# An antibody Fv against the helical face of acylphosphatase

A cysteine at the end of a helix, directly after two arginines, is the landmark of this site on a gammaproteobacterial acylphosphatase. Beside it runs a second helix, rich in alanine. The structures and binding effects described here all come from computation, and none is measured.

Target: MSRGADSGGSRASEGRVEGRVQGVSFRAAMQAAARRCGAAGWVRNRPDGSVEFLVQGDAAAVQAMLDWARRGPPGASVDAFNARETDPSPGLTDFEVRF

Starting Fv: VH: DVQLQESGPSLVKPSQTLSLTCSVTGDSIKSGLWSWIRKFPGNRLEYMGYVAPDGTTYYNPSLKSRISITRDTSKNQYYLDLNSVTTEDTATYYCANSPTLYWGQGTLVTVSA VL: DIVLTQSPATLSVTPGNSVSLSCRASQSVGLFLHWYQQKSHESPRLLIKFASYRHSGIPSRFSGSGSGTDFTLSINSVETEDFGMYFCQQILQPIETFGGGTKLEIK

Co-folded model of the target and the binder:
């Protein structure tokens, strides 16, 4: 079943993945996928070994990015995925790798 | 509101470089992905590559040694250079904004002696 | 490269009838699949983005479904202006690829 037309408004979700997710190019791959989706936001490694991110954009792009993050790039093993909707951050126009 | 318009020669000789310009209005090329796509006779579409907001590029491996995509953000234009063309490069060339929400009208480029 | 195989290559339909067009990916693309229409002498027109989201301004008779490797574009009650080429495109991997297209023609 098709979804409806574009919502026109920005959505934002912050999330976190755990497992073998660092050292597997997760951040670079997520940036590339987000850019192809037209999603803005950021991704970073956490000291506890997880990867944390924010994705922002239209609802379709955010949904696609969350679906992507559940699996990660080749070489990653995502054991846990958590995400929640949050308020959009003003001024985000690209997807950044943060440190 | 975003409009993309291709410009450049319609005829290029084999072994020369095909150079096209995409002029963008209604949005800034500093954000988003800005792509070149071509359609061959027989309706096959090929994604050629893009330039990202930080200036990095991604190219189709089949074209990697011959393709260059560059931009001039002050003119809000981006460019395709395809070196060493053959008759197999005859196609309609489109500029497009990724996630491919907007396409230019396309420009037919014929490679012929 | 991710290969997208569209079927059928040509589909003849009487206006008013409904059709389904198939796109299969050689490996999973998740939701990263778009559908385009291209009529003669026009640029491609985005119909469905991310497998199932109808693009703004696209008539509700167009719908998309699927995820992973199997995707369907459905046109309910085809109209005469719908004939032309239909392409799927995957945008998951850096070398984005297109299917070979389905030609929709009036029976």
């Amino acid at each position: 079943m098709s979804r409806g037309a574009d919502s026109g408004g920005s959505r934002a979700s912050e999330g976190r993945v755990e497992g073998r997710v660092q050292g597997v190019s997760f951040r670079a791959a997520m940036q590339a996928a987000a850019r192809r989706c037209g999603a803005a936001g950021w991704v970073r490694n956490r000291p506890d070994g997880s990867v944390e991110f924010l994705v922002q954009g239209d609802a379709a792009a955010v949904q696609a990015m969350l679906d992507w993050a559940r699996r990660g790039p080749p070489g990653a093993s995502v054991d846990a995925f958590n995400a929640r909707e949050t308020d959009p951050s003003p001024g985000l126009t690209d997807f950044e790798v943060r440190f | 509101d975003v409009q993309l318009q291709e410009s450049g020669p319609s005829l290029v000789k084999p072994s020369q470089t095909l150079s096209l310009t995409c002029s963008v209005t209604g949005d800034s090329i500093k954000s988003g992905l800005w792509s070149w796509i071509r359609k061959f006779p027989g309706n096959r579409l090929e994604y050629m590559g893009y330039v990202a907001p930080d200036g990095t590029t991604y190219y189709n491996p089949s074209l990697k040694s011959r393709i260059s995509i560059t931009r001039d953000t002050s003119k809000n234009q981006y460019y395709l250079d395809l070196n060493s063309v053959t008759t197999e490069d005859t196609a309609t060339y489109y500029c497009a904004n990724s996630p491919t929400l907007y396409w230019g009208q396309g420009t037919l480029v014929t490679v012929s002696a | 490269d991710i290969v997208l195989t569209q079927s059928p290559a040509t589909l003849s339909v009487t206006p008013g009838n409904s059709v389904s067009l198939s796109c299969r990916a050689s490996q999973s693309v998740g939701l990263f699949l778009h559908w385009y229409q291209q009529k003669s002498h026009e640029s491609p027109r985005l119909l469905i983005k991310f497998a199932s989201y109808r693009h703004s301004g696209i008539p509700s008779r167009f719908s998309g479904s699927g995820s992973g490797t199997d995707f369907t574009l459905s046109i309910n009650s085809v109209e005469t202006e719908d004939f032309g080429m239909y392409f799927c495109q995957q945008i998951l991997q850096p070398i984005e690829t297109f299917g070979g297209g389905t030609k929709l023609e009036i029976k």

Numbering is sequential along each chain. Antibody residues carry VH or VL, and unprefixed residues belong to the target.

Initially, VH covers Arg35, with a salt bridge from VH Asp54, while CDR-L3 hydrogen-bonds to Arg36 through its backbone. VL Phe32 and VL Phe50 flank Cys37, and VL Lys49 pairs with Asp58. Each step modifies the reference, the best design so far, and is compared with it.

## CDR-L1 and CDR-L3

Step 1 combines VL Gly30→Gln, VL Gln93→Asp and VL Pro94→Val, and predicted binding is stronger. Glycine only grazes Asp67 and Arg71, whereas glutamine hydrogen-bonds to Asp67, backbone included. VL position 93 stays marginal, and valine loses most of proline's contact with Arg36, against which VL Ile91 now packs. The new hydrogen bonds are a plausible cause, though the substitutions are not separated. All three enter the reference.

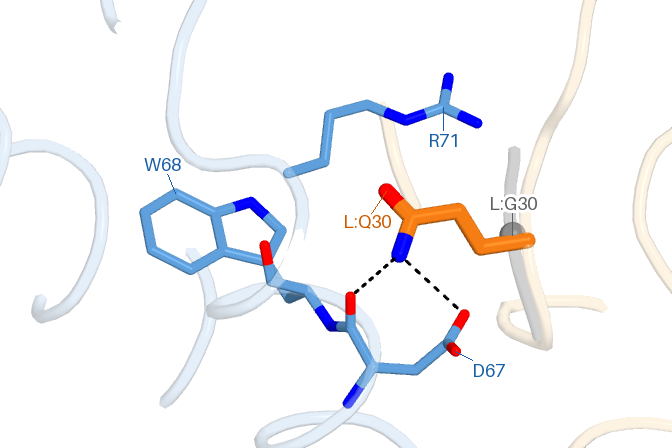
VL Gly30→Gln beside Asp67, Trp68 and Arg71, with the old side chain gray, the new one orange and target residues blue. Throughout, dashed lines are the polar contacts of just the one model drawn; the text goes by what most predictions agree on, which may be fewer bonds.

## CDR-L2 and the alanine patch

With VL Phe50→Trp, step 2 scores far below the reference. Phenylalanine lies across Cys37, Ala60, Ala61 and Ala64, a surface of small side chains well suited to a flat ring. The tryptophan variant yields no reliable model of the complex, so crowding by the larger ring is only a guess.

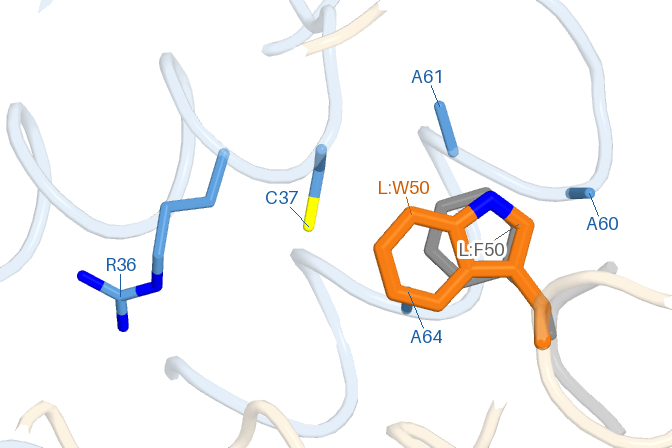
VL Phe50→Trp with Arg36, Cys37, Ala60, Ala61 and Ala64.

Step 3 makes VH Pro53→Ile, VL Phe50→Leu and VL Glu96→Arg, and is far inferior by the score. Isoleucine gives up proline's contacts with Arg35 and Asp94, leucine misses Ala61, and VL Gln30 loses a hydrogen bond to Asp67. The new arginine sits against Arg36, bringing like charges together. Repulsion and a less complete cover of the alanines could both contribute.

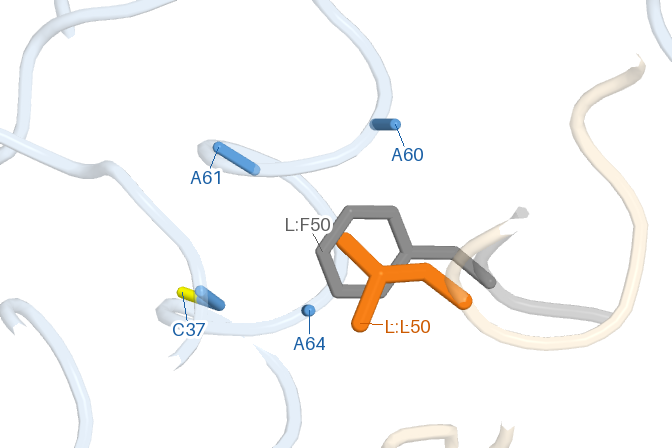
VL Phe50→Leu over Cys37, Ala60, Ala61 and Ala64.

## Around Cys37 and Trp68

In step 4, VH Ser98→Trp, VL Gln30→Gly and VL Phe32→Gly make predicted binding much weaker. The glycines remove the amide that reaches Asp67 and the ring that touches Cys37, Ala64 and Trp68. Tryptophan adds bulk where serine just brushes Arg36. No dependable pose emerges, leaving each substitution's role unclear.

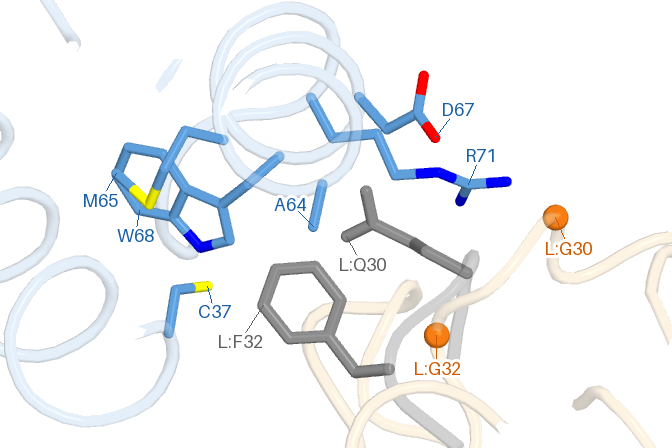
VL Phe32→Gly and VL Gln30→Gly near Cys37, Ala64, Asp67 and Trp68.

Step 5 tries VL Gln30→Tyr, VL Phe32→Met and VL Ile91→Val, and scores below the reference. Tyrosine trades the Asp67 hydrogen bonds for one to the Gly72 backbone, plus packing against Trp68 and Arg71. Methionine keeps Cys37 and Trp68 but not Ala64, and valine retains only the backbone bond to Arg36. The Fv shifts: VL Glu96 gains a salt bridge to Arg36, while VH Asp54 and VH Leu33 let go of Arg35. The new contacts apparently do not repay the lost ones.

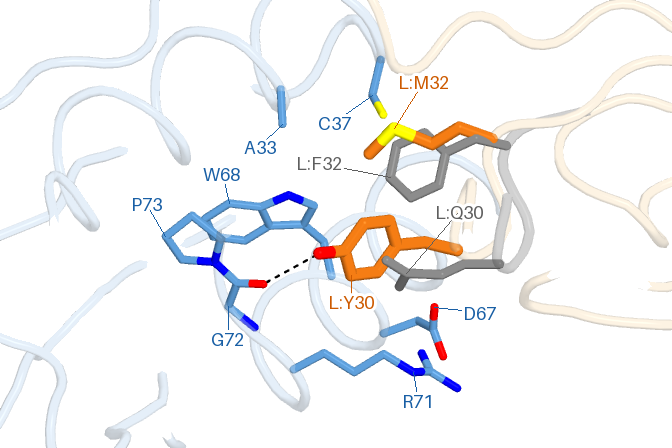
VL Gln30→Tyr and VL Phe32→Met beside Cys37, Trp68, Arg71 and Gly72.

VL Gln30→Trp, VL Phe32→Ile and VL Tyr53→Val make up step 6, which is inferior by the score. Tryptophan rests on Asp67 and Arg70 without glutamine's hydrogen bonds. Isoleucine reaches only Ala64, valine hardly meets the Ala60 that tyrosine covers, and VL Leu31 leaves Ala64 and Asp67. Thinner packing along the helix may explain the drop.

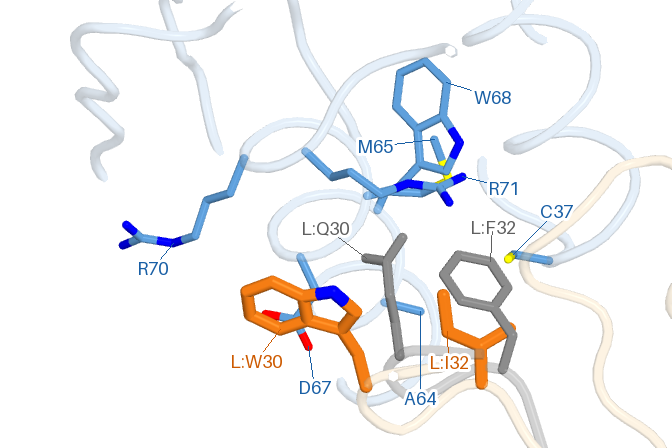
VL Phe32→Ile and VL Gln30→Trp with Ala64, Asp67, Trp68 and Arg70.

Step 7, VL Leu31→Ser, leaves predicted binding about the same. Leucine lies along Gln63, Ala64 and Asp67, while serine makes no lasting contact, and VL Gln30 loses its Asp67 hydrogen bonds too. New packing of VH Ala52 on Arg35 and VL Ile91 on Cys37 may compensate. Those hydrogen bonds therefore seem dispensable here. The reference keeps leucine.

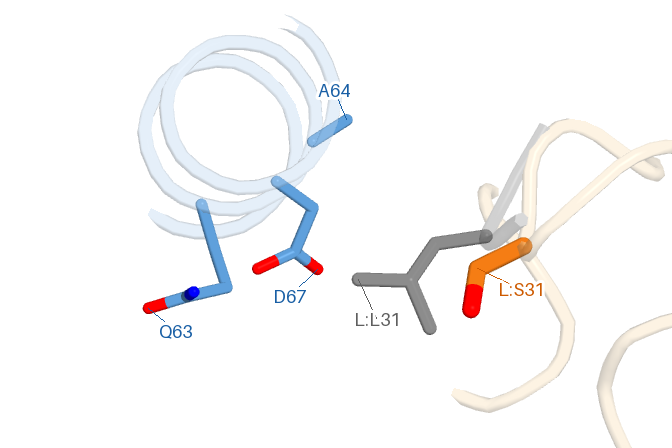
VL Leu31→Ser next to Gln63, Ala64 and Asp67.

## VH against Arg35

Step 8 brings VH Leu33→Thr, VH Pro53→Trp and VH Ser98→Ala, and predicted binding is weaker. Leucine leans on both Arg35 and Arg36, but the shorter threonine only skims Arg35. Tryptophan preserves proline's contacts with Arg35 and Asp94, and alanine is as peripheral as serine. Losing leucine's cover is the likeliest cost, since arginine's long carbon stem offers useful nonpolar surface.

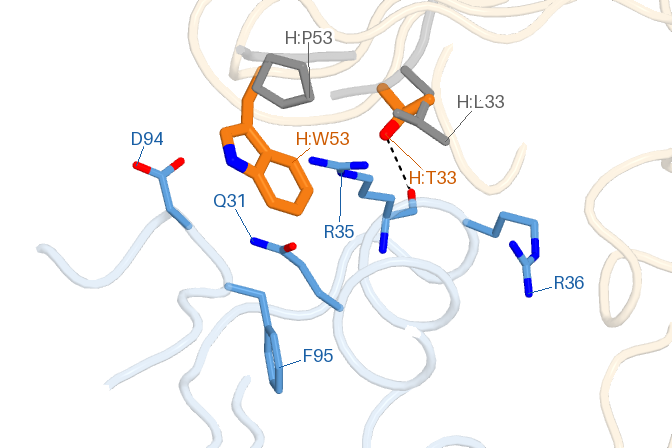
VH Pro53→Trp and VH Leu33→Thr around Arg35, Arg36 and Asp94.

On its own, VH Pro53→Ile scores level with the reference in step 9 and is not kept. The contacts with Arg35 and Asp94 disappear, as does the one between VH Leu33 and Arg35. Proline's packing thus appears to add little, which points to the VL substitutions as the source of the loss in step 3.

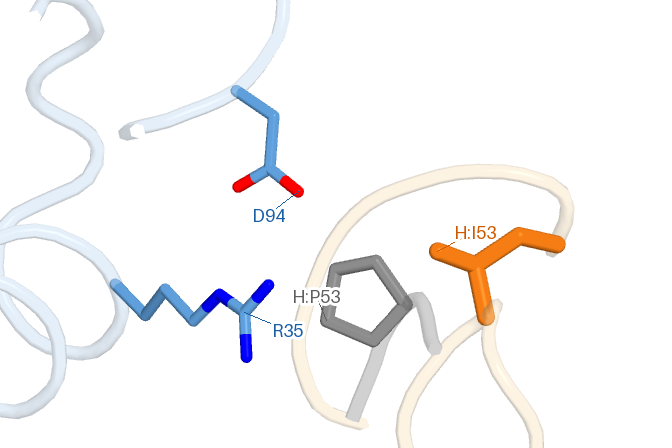
VH Pro53→Ile beside Arg35 and Asp94.

## CDR-L1 along the Asp67 helix

Step 10 tests VL Leu31→Tyr, which scores below the reference. Tyrosine keeps only Asp67 of leucine's partners, and VL Gln30 exchanges its hydrogen bonds for contact with Arg71. Serine also loses those bonds without a penalty, so an awkward fit of the bulky ring is the more plausible explanation.

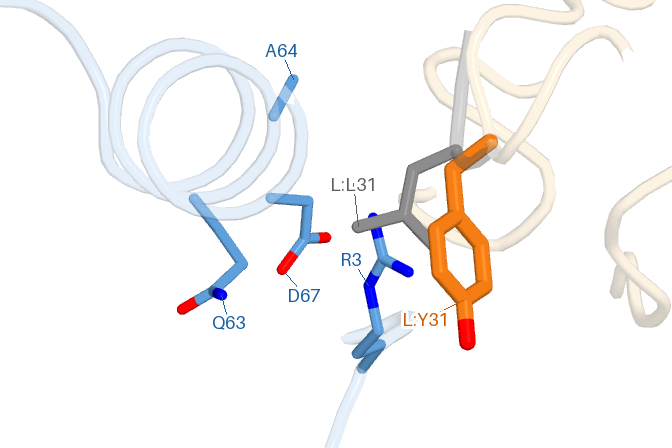
VL Leu31→Tyr with Arg3, Gln63, Ala64 and Asp67.

Predicted binding for VL Gln30→Ala, VL Phe32→Ile and VL Ile91→Leu, in step 11, is far weaker. Alanine scarcely reaches Asp67, isoleucine touches Cys37 and Ala64 but misses Trp68, and leucine keeps the backbone bond to Arg36 without the packing. VL Leu31 again leaves Ala64 and Asp67. Both isoleucine variants at VL position 32 lose Trp68, suggesting that a short, branched side chain suits it poorly, although neither isolates the effect.

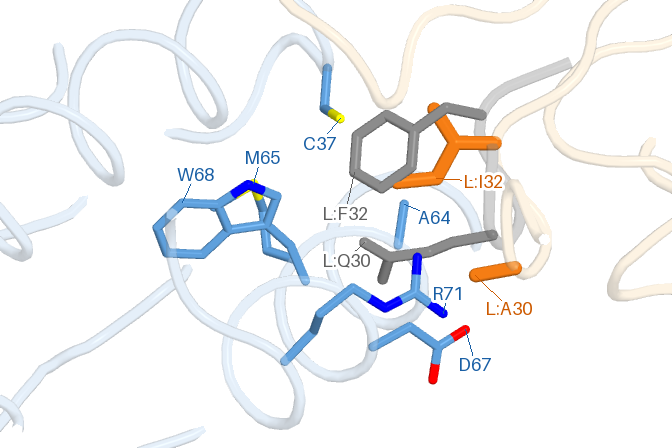
VL Phe32→Ile and VL Gln30→Ala near Cys37, Ala64, Asp67 and Trp68.

## The VL framework and CDR-H3

Step 12 is VL Lys49→Thr, and the result is far inferior by the score. This framework lysine forms a salt bridge with Asp58, which short, neutral threonine cannot reproduce. The variant has no trustworthy pose, but the size of the loss suggests that the charge pair helps position the Fv.

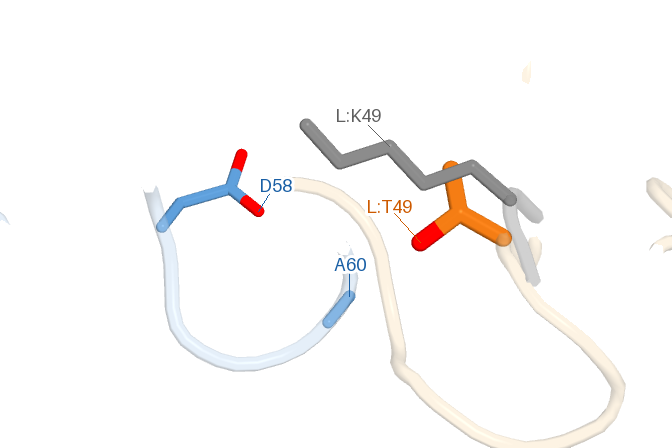
VL Lys49→Thr beside Asp58 and Ala60.

VH Pro99→Ala, in step 13, scores above the reference. Proline presses on Gly38, whereas alanine only lightly touches Arg36, Cys37 and Gly38. Elsewhere, Asp6 gains a salt bridge from VL Lys49 and a hydrogen bond from VL His55. Removing the rigid ring may let CDR-H3 settle more easily against the helix end, though the local contacts do not show a clear gain. Alanine is carried forward.

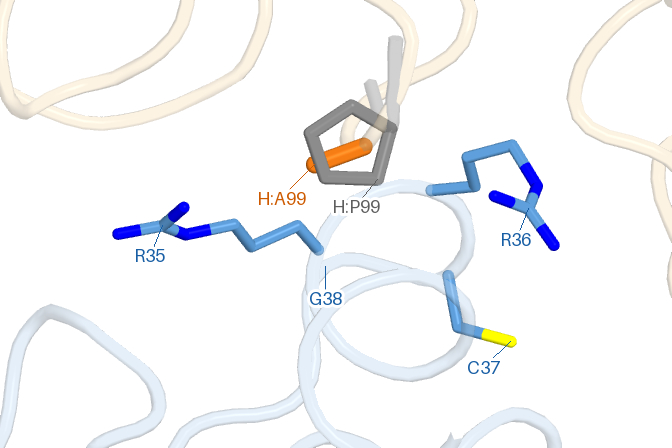
VH Pro99→Ala with Arg35, Arg36, Cys37 and Gly38.

## Packing on either side of the arginines and Cys37

Step 14 makes VL Phe32→Met alone, and it is superior by the score. Methionine holds the same partners, Cys37, Ala64 and Trp68, and its flexible chain may fit between them better than a ring. VH Ala52 gains packing with Arg35, VL Gln30 with Asp67 and VL Glu96 with Arg36. The Asp6 interactions vanish, so they appear unnecessary. Methionine joins the reference, and the loss in step 5 probably arises from its companions or the combination.

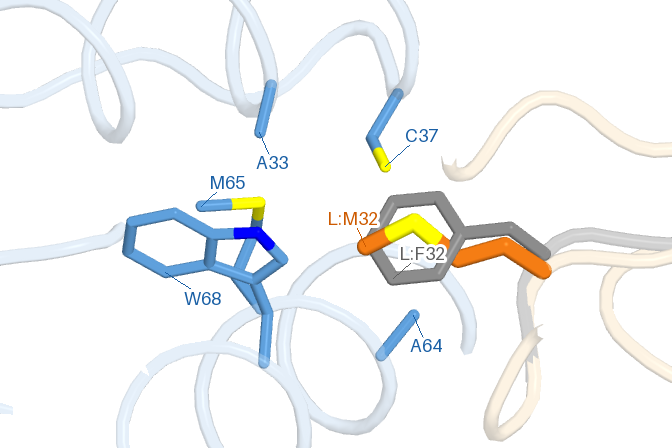
VL Phe32→Met among Cys37, Ala64 and Trp68.

With VH Leu33→Gly in step 15, predicted binding is weaker. Glycine has no side chain to lay against Arg35 and Arg36, and across the interface VL Gln30 and VL Leu31 lose packing with Asp67 and Gln63, respectively. This agrees with the threonine variant in step 8: the position seems to need a sizeable nonpolar group.

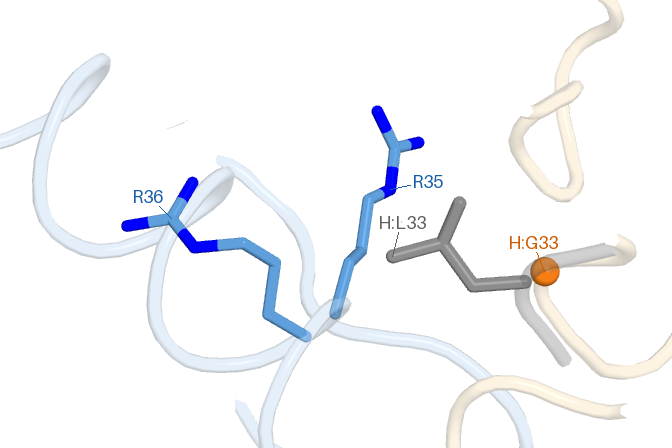
VH Leu33→Gly beside Arg35 and Arg36.

## What the target wants

The best design comes from step 14. It carries VH Pro99→Ala with VL Gly30→Gln, VL Phe32→Met, VL Gln93→Asp and VL Pro94→Val, scores far above the start, and has a confidently modelled interface.

Final Fv: VH: DVQLQESGPSLVKPSQTLSLTCSVTGDSIKSGLWSWIRKFPGNRLEYMGYVAPDGTTYYNPSLKSRISITRDTSKNQYYLDLNSVTTEDTATYYCANSATLYWGQGTLVTVSA VL: DIVLTQSPATLSVTPGNSVSLSCRASQSVQLMLHWYQQKSHESPRLLIKFASYRHSGIPSRFSGSGSGTDFTLSINSVETEDFGMYFCQQILDVIETFGGGTKLEIK

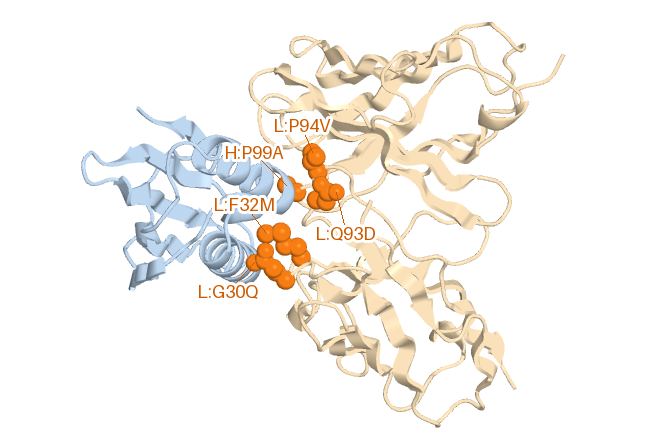
The final complex, with the target pale blue, the Fv pale orange and side chains that differ from the start as orange spheres.

The predictions favor a close-fitting nonpolar cover around Cys37: phenylalanine at VL 50 over the alanines, and methionine at VL 32 reaching Trp68. They also favor lysine at VL 49 for Asp58, leucine at VH 33 against both arginines, and alanine over proline at VH 99. The best model retains VH Asp54 against Arg35, the CDR-L3 backbone bonds to Arg36, and VL Gln30 against Asp67, although none is tested alone. VH 53 tolerates isoleucine, and VL 31 tolerates serine.

The predictions argue against tryptophan at VL 50, tyrosine at VL 31, threonine at VL 49 and glycine at VH 33. With less certainty, because the evidence comes from combinations, they also disfavor isoleucine or glycine at VL 32, leucine at VL 50, aromatics at VL 30 and a positive charge at VL 96 facing Arg36.